# Reading a nanobody interface, one swap at a time

The starting design is a nanobody modeled against a DUF4468 domain-containing protein from Gammaproteobacteria. It sits on a mostly helical surface, using all three of its binding loops (CDR1, CDR2 and CDR3) and part of its framework.

Target sequence: MHKLVGALLLVSLIMACSTSTEFGSQFGDTEKLQAAEALIDAFYSFDAKELESKLATASSSISSLVYYQGWAEGGNYKIVERKPCQFSESNVVRCPITVEDDPMLALGIDFNVTDTFEISFRDDKIASVKTSSNDMQIYYDARDWVMKEMPDLIAQPCQGFFDGGPTPGACAKAMAEGYARFSAAVNK

Starting nanobody: EVQLLESGGGEVQPGGSLRLSCAASGSAFSLYWMSWYRQAPGKQREWVSTISTSGRTAYAESVKGRFTISRDNAKNTLYLQMSSLRAEDTAVYYCARWEAVNRRYVIFRIYWGQGTLVTVKP

Backbone model:
Amino acid sequence: MHKLVGALLLVSLIMACSTSTEFGSQFGDTEKLQAAEALIDAFYSFDAKELESKLATASSSISSLVYYQGWAEGGNYKIVERKPCQFSESNVVRCPITVEDDPMLALGIDFNVTDTFEISFRDDKIASVKTSSNDMQIYYDARDWVMKEMPDLIAQPCQGFFDGGPTPGACAKAMAEGYARFSAAVNK
Amino acid sequence: EVQLLESGGGEVQPGGSLRLSCAASGSAFSLYWMSWYRQAPGKQREWVSTISTSGRTAYAESVKGRFTISRDNAKNTLYLQMSSLRAEDTAVYYCARWEAVNRRYVIFRIYWGQGTLVTVKP
Repeated sequence: MHKLVGALLLVSLIMACSTSTEFGSQFGDTEKLQAAEALIDAFYSFDAKELESKLATASSSISSLVYYQGWAEGGNYKIVERKPCQFSESNVVRCPITVEDDPMLALGIDFNVTDTFEISFRDDKIASVKTSSNDMQIYYDARDWVMKEMPDLIAQPCQGFFDGGPTPGACAKAMAEGYARFSAAVNK
Repeated sequence: EVQLLESGGGEVQPGGSLRLSCAASGSAFSLYWMSWYRQAPGKQREWVSTISTSGRTAYAESVKGRFTISRDNAKNTLYLQMSSLRAEDTAVYYCARWEAVNRRYVIFRIYWGQGTLVTVKP
């Protein structure tokens, strides 16, 4: 907090307007990138309150991201590569995170998934967050097989978290076991 | 809008049997997991049974051997055959449809019916 906003230099009002326009544009981009990096930090802290605090202006994204955070915690997600967040459009920032996780390790393939957080801004605040992944088809084949063949393994731990059921992490752990069973069945 | 409608509840004596039905509206019934839940007065809703899209089943320990879940995909109907009923089976029974969100993180949204009351007389 300093003299940049000080009333002491009224003579530079026109300079301040010119400076604040450049400062606002430059500051706005830096602030958006910092907010995006802070959101990623909050996600991998595995603290739902911390994550919710970074989504105060993006309430429509809270449910899905809190669920994903719990899934990631229960799936023992570990960051193996984190590229800096970058603008893809004037108000959209993308943050690619490559992780090792128990569901993928259970499939026994040498592949680390890259999850991308796409963070949209409105009025210099986070307005929404979407995620995407470069999943291999075998992941979806395994998921479908477990859901089809193993309700006894996953029905209870994966029953509606938002409906008072167990945590997303309990589901992630059960699915990882299911994927191991899929891998054993396919590799026979 | 009403998409799941349970029927077949009623009063029954201990040791008796009831068959619950759940009529599902809409297409693609065969693509969803279906479950029964129940809620006794003053208690949380509890899972009873699930049937997968391939017909494989799972049961809560408290109902194993007494309840049988089944589905008729041609009629878009879920069933629960209850036998050897006990007083502790008294509850409102709910049909539930599991909708998997198309994401790598297995996420279910559960759609609930209105419920049907089963009363097992003391």

Residues are numbered sequentially along each chain, not by an antibody scheme. CDR1 and CDR2 lie along the target's stretch from Met147 to Ala155, while CDR3 reaches an aromatic patch around Tyr67 and Trp71 and an acidic one around Asp115 and Asp135.

All structures here are computed, so every effect on binding is a prediction rather than a measurement. Each trial makes one swap in the parent sequence, meaning the best design so far, and is compared with it.

## 1. What does Arg104→Gln do in CDR3?

It ranks far lower, and arginine stays. The binder's Arg104 forms salt bridges with the target's Asp115 and Asp135 and lies against Ser133 and Tyr139. Neutral glutamine cannot pair charges this way, which may explain the drop, but the variant cannot be placed reliably enough to read its contacts.

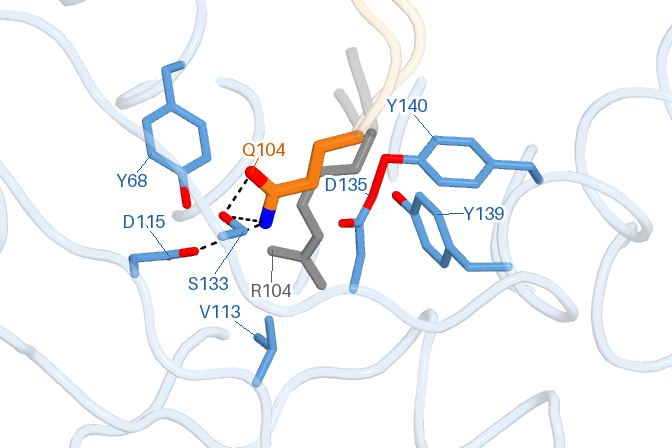
Arg104→Gln, with the old side chain in gray, the new one in orange and target residues, including Asp115, Asp135 and Tyr139, in blue. Here and below, any dashes link polar atoms that lie close in one sampled model; the text follows the consensus of the predictions, so the two can differ.

## 2. How does Ala58→Trp fare in CDR2?

This swap is expected to hurt badly and is dropped. The small alanine rests against the target's Pro151 and Asp152. Tryptophan yields no trustworthy model of the complex, plausibly because its rings need more room than this spot offers.

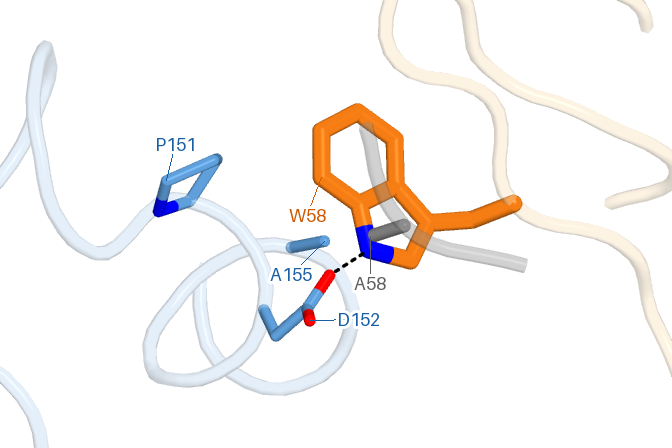
Ala58→Trp beside the target's Pro151, Asp152 and Ala155.

## 3. What comes of Asn102→Ser?

The ranking is about the same, so the parent sequence stands. Both asparagine and serine only graze the target's Arg143, suggesting that this CDR3 side chain contributes little.

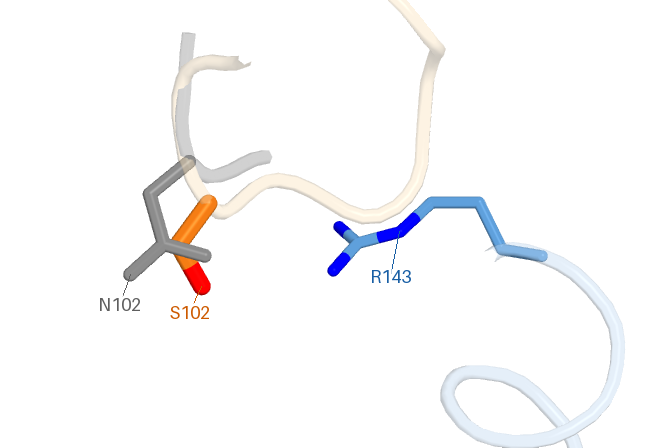
Asn102→Ser near the target's Arg143.

## 4. Does Arg56→Lys make a difference?

It ranks higher and becomes the parent sequence. At this CDR2 position, both residues form a salt bridge with the target's Glu149 and lean against Pro151. Lysine keeps the positive charge on a smaller end group, but the contacts do not explain its advantage.

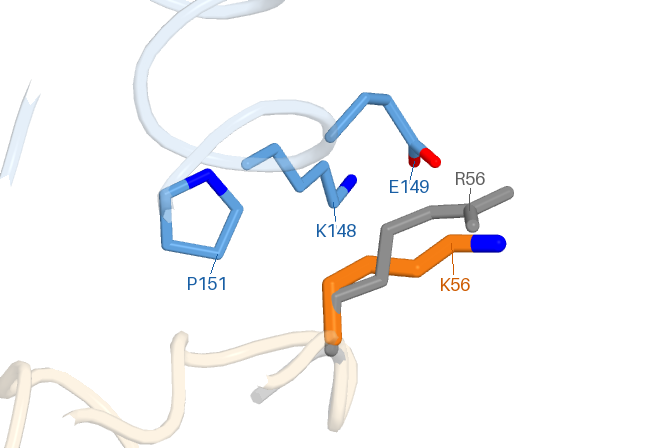
Arg56→Lys with the target's Lys148, Glu149 and Pro151.

## 5. What happens with Ala100→Leu?

Leucine is expected to help and is carried forward. Alanine at this CDR3 position scarcely reaches the target's Arg143, whereas leucine settles against both Arg143 and Met147. Its larger nonpolar side chain probably fills space beside the methionine and the arginine's hydrocarbon stem. The binder's Ser52 also gains close contact with the target's Lys148.

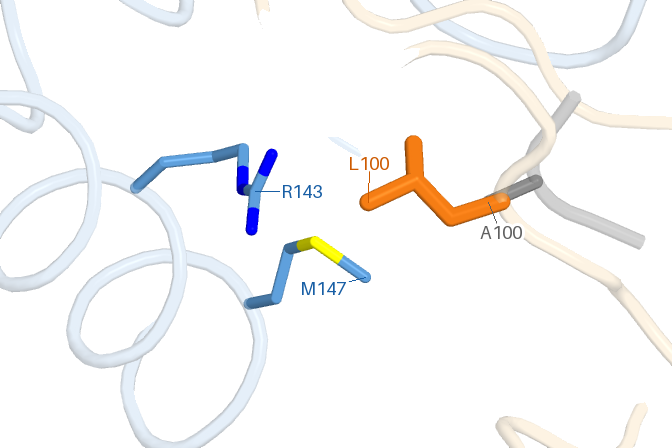
Ala100→Leu next to the target's Arg143 and Met147.

## 6. With Leu100 in place, how does Lys56→Arg compare?

Going back to arginine ranks lower, in agreement with trial 4, so lysine remains. The salt bridge to the target's Glu149 and the contact with Pro151 persist. Elsewhere, the binder's Arg104 loses touch with the target's Val113, though nothing local accounts for the preference.

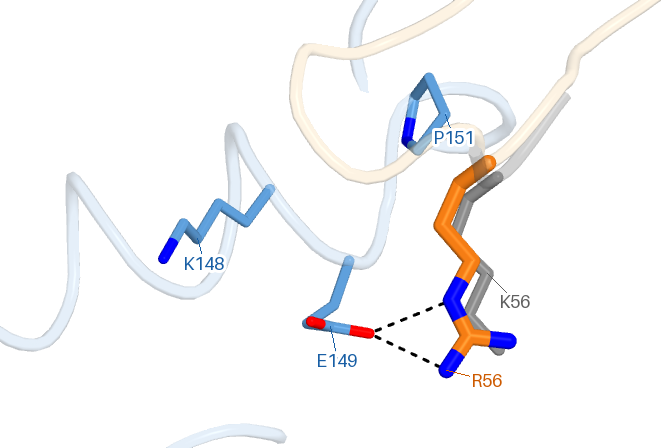
Lys56→Arg alongside the target's Lys148, Glu149 and Pro151.

## 7. What is the effect of Ser52→Gln?

The variant ranks far lower and is set aside. This CDR2 serine hydrogen-bonds to the backbone of the target's Lys148 and nestles against Pro151. Glutamine can make hydrogen bonds too, but may be too long for such a close approach. Its placement is too uncertain to confirm that.

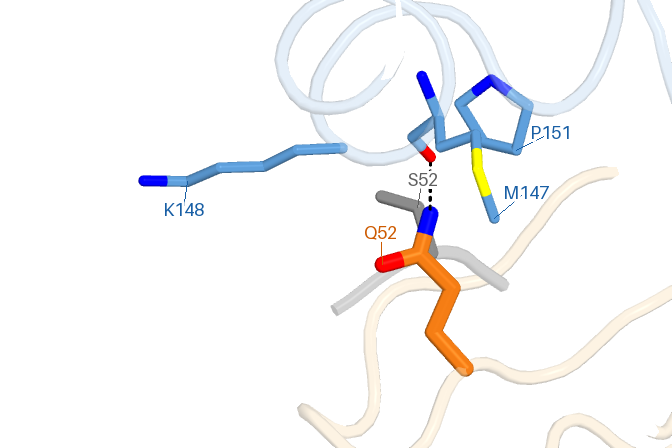
Ser52→Gln facing the target's Met147, Lys148 and Pro151.

## 8. Where does Arg103→Thr rank?

It ranks higher, and Thr103 joins the parent sequence. The CDR3 arginine lies against the target's Tyr140 and uses its own backbone to hydrogen-bond with Arg143, while threonine only brushes these residues. Those losses do not explain a gain. However, the neighboring Arg104 picks up contact with the target's Tyr68, so the loop may settle better. Removing a positive charge near the target's Arg143 could also help.

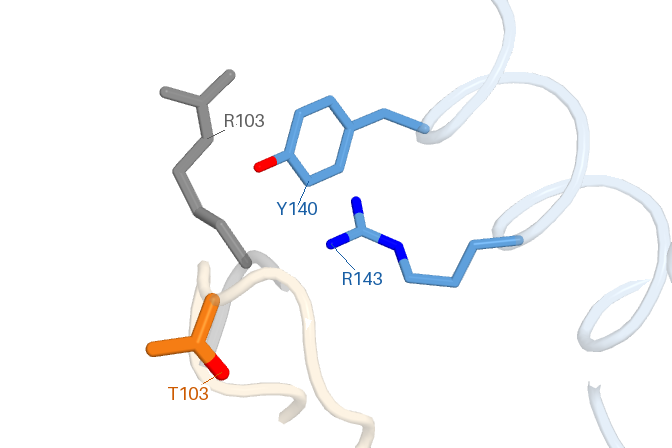
Arg103→Thr by the target's Tyr140 and Arg143.

## 9. Does Arg109→Ile change anything?

It comes out roughly level and is not kept. Neither residue has a lasting contact with the target, which probably explains why this CDR3 position tolerates a switch from charged to nonpolar.

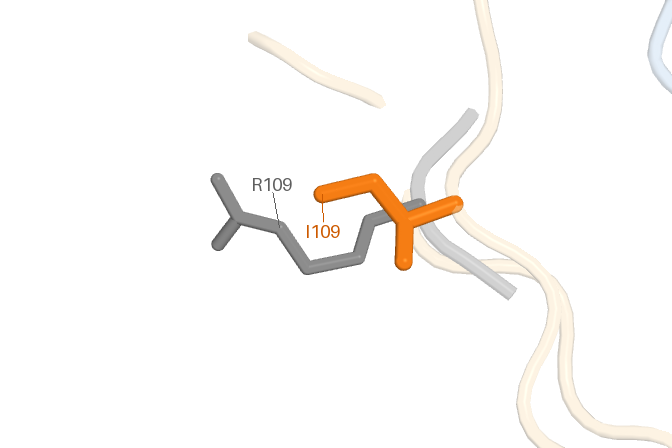
Arg109→Ile, with no target residue close enough to be drawn.

## 10. How does Trp33→Leu play out in CDR1?

The ranking hardly moves, and tryptophan stays. Trp33 hydrogen-bonds to the backbone of the target's Met147 and spreads across Met147, Pro151, Ile154 and Ala155. Leucine keeps only nonpolar contact with Met147. In CDR3, Thr103 gains contact with the target's Tyr140, while Leu100 parts from Met147 and Arg104 from Tyr68. The contacts leave it unclear why these losses cost so little.

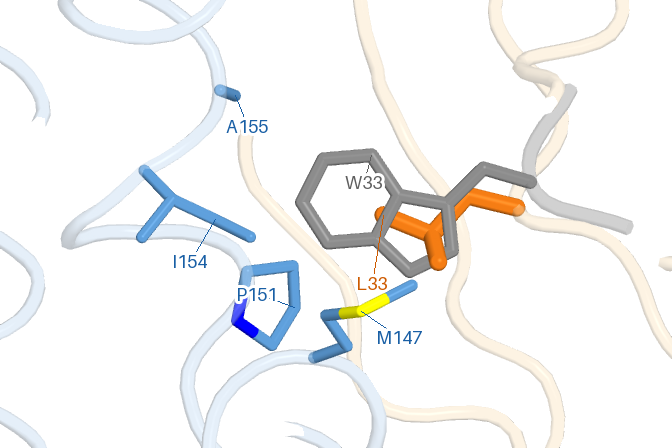
Trp33→Leu among the target's Met147, Pro151, Ile154 and Ala155.

## 11. What follows from Arg104→Leu?

The swap is expected to hurt, so arginine is retained. In this parent sequence, Arg104 forms salt bridges with the target's Asp101, Asp115 and Asp135, hydrogen-bonds to Tyr77, and touches Tyr68, Val113 and Tyr139. Leucine holds on to Tyr139 alone, including a hydrogen bond from its own backbone, although the binder's Thr103 gains contact with the target's Tyr140 and Arg143. Together with the glutamine result, this suggests that the acidic pocket favors a positive charge.

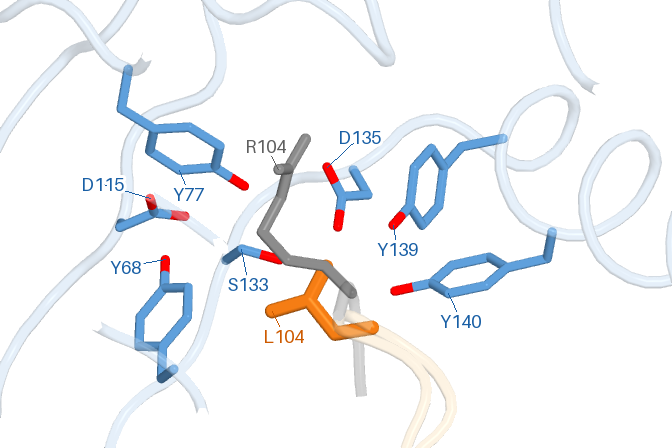
Arg104→Leu amid target residues including Tyr77, Asp115, Asp135 and Tyr139.

## 12. What about Lys56→Phe?

Phenylalanine ranks lower and is not adopted. Its ring still meets the target's Glu149 and Pro151 but cannot form the salt bridge, and the binder's Ser54 loses its hydrogen bond to the target's Lys148 backbone. Charge seems useful here, though it cannot explain why lysine outranks arginine.

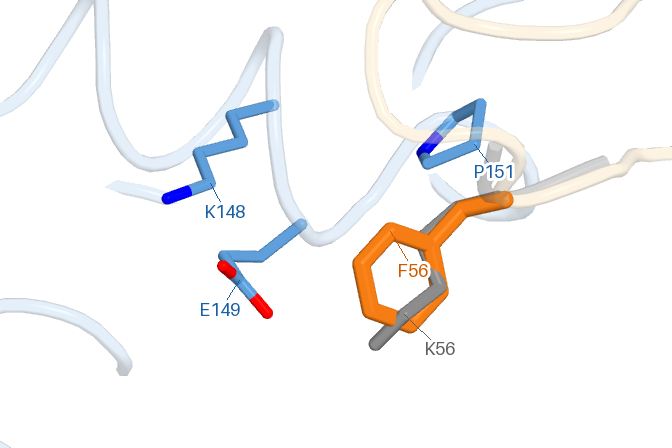
Lys56→Phe near the target's Lys148, Glu149 and Pro151.

## 13. How does the design respond to Ser52→Pro?

It ranks far lower, leaving serine in place. Proline touches the target's Pro151 but has no hydroxyl to bond with the Lys148 backbone. The binder's Trp33 also loses its hydrogen bond to the target's Met147, and Ala58 its contact with Pro151, hinting that the rigid ring disturbs the surrounding fit.

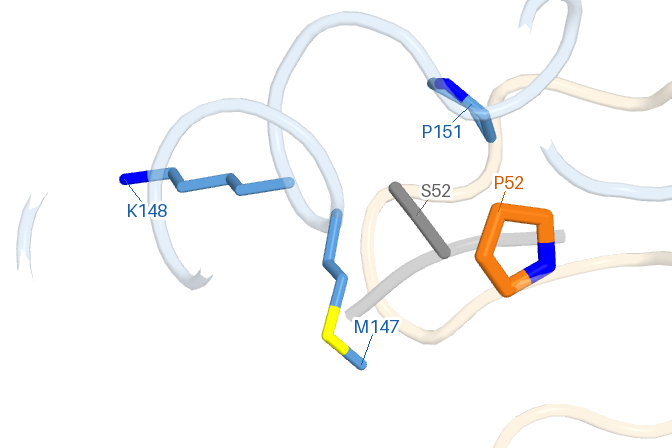
Ser52→Pro with the target's Met147, Lys148 and Pro151.

## 14. What does Phe108→Ile bring?

Isoleucine is expected to hurt and is left out. The CDR3 phenylalanine presses against the target's Met147 and Cys158, which isoleucine hardly reaches. The binder's Leu100 and Arg104 also lose contact with the target's Met147 and Tyr68, respectively. The longer, flat ring probably covers this sulfur-containing patch better.

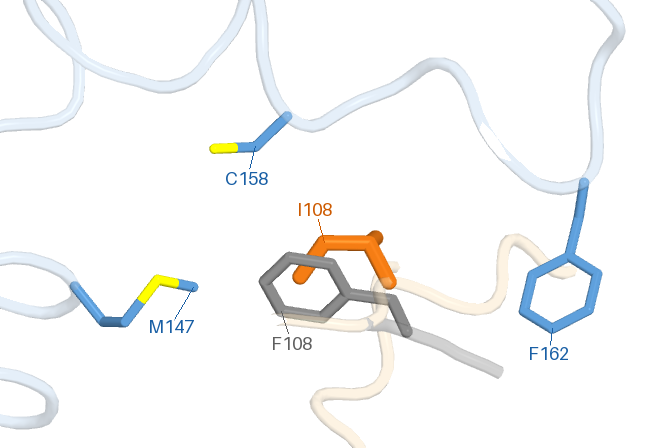
Phe108→Ile beside the target's Met147, Cys158 and Phe162.

## 15. How does Ser52→Ile turn out?

This variant ranks far lower, and the parent sequence is unchanged. Isoleucine still touches the target's Lys148 and Pro151, but the hydrogen bond to Lys148 disappears, as does the one from the binder's Trp33 to Met147. The binder gains a contact from Tyr37 to the target's Gln159 and a hydrogen bond from Lys56 to the Glu149 backbone, evidently too little to compensate. All three replacements suggest that position 52 needs to be both small and able to hydrogen-bond.

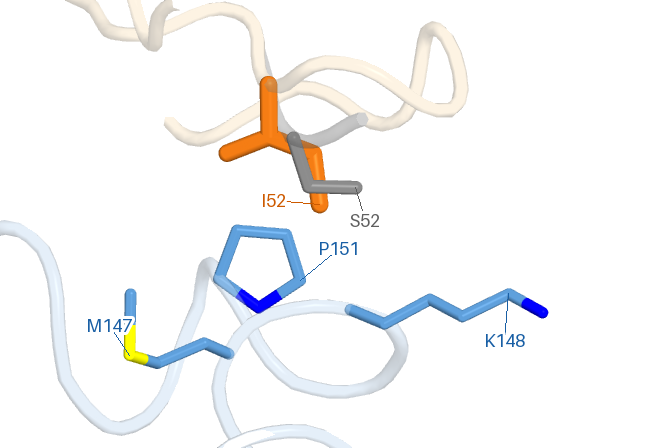
Ser52→Ile next to the target's Met147, Lys148 and Pro151.

## Which design ranks highest overall?

The best design carries Arg56→Lys/Ala100→Leu/Arg103→Thr. It ranks far higher than the start, and its interface is predicted with confidence.

Final nanobody: EVQLLESGGGEVQPGGSLRLSCAASGSAFSLYWMSWYRQAPGKQREWVSTISTSGKTAYAESVKGRFTISRDNAKNTLYLQMSSLRAEDTAVYYCARWELVNTRYVIFRIYWGQGTLVTVKP

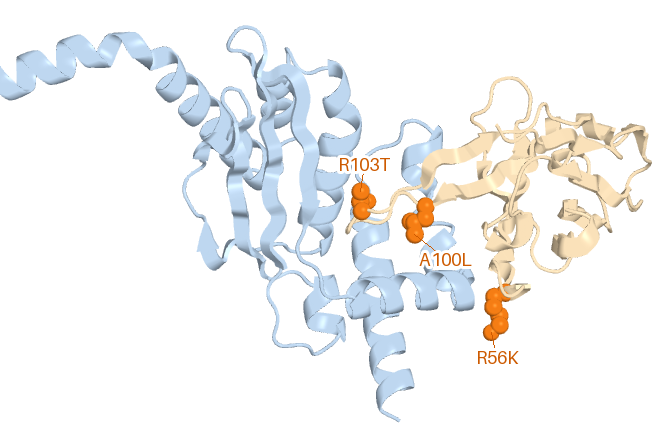
The whole final complex, with the target in pale blue, the binder in pale orange and the side chains that differ from the start as orange spheres.

## What does this target want from a binder?

In CDR3, the predictions favor arginine at 104 to meet the target's cluster of aspartates, with leucine at 100 and phenylalanine at 108 covering the surface around the target's Met147. Threonine is preferred to arginine at 103. The binder's Tyr105, Val106 and Ile107 occupy the aromatic patch, although no trial tests them.

In CDR2, they favor a small hydrogen-bonding serine at 52, a compact residue such as alanine at 58, and lysine at 56 opposite the target's Glu149. Elsewhere, positions 33, 102 and 109 each tolerate the one swap tried.

The changes to avoid, as predicted, are removing the positive charge at 104 or 56, trading the ring at 108 for a shorter branched chain, adding great bulk at 58, and replacing Ser52 with a longer, branched or rigid residue.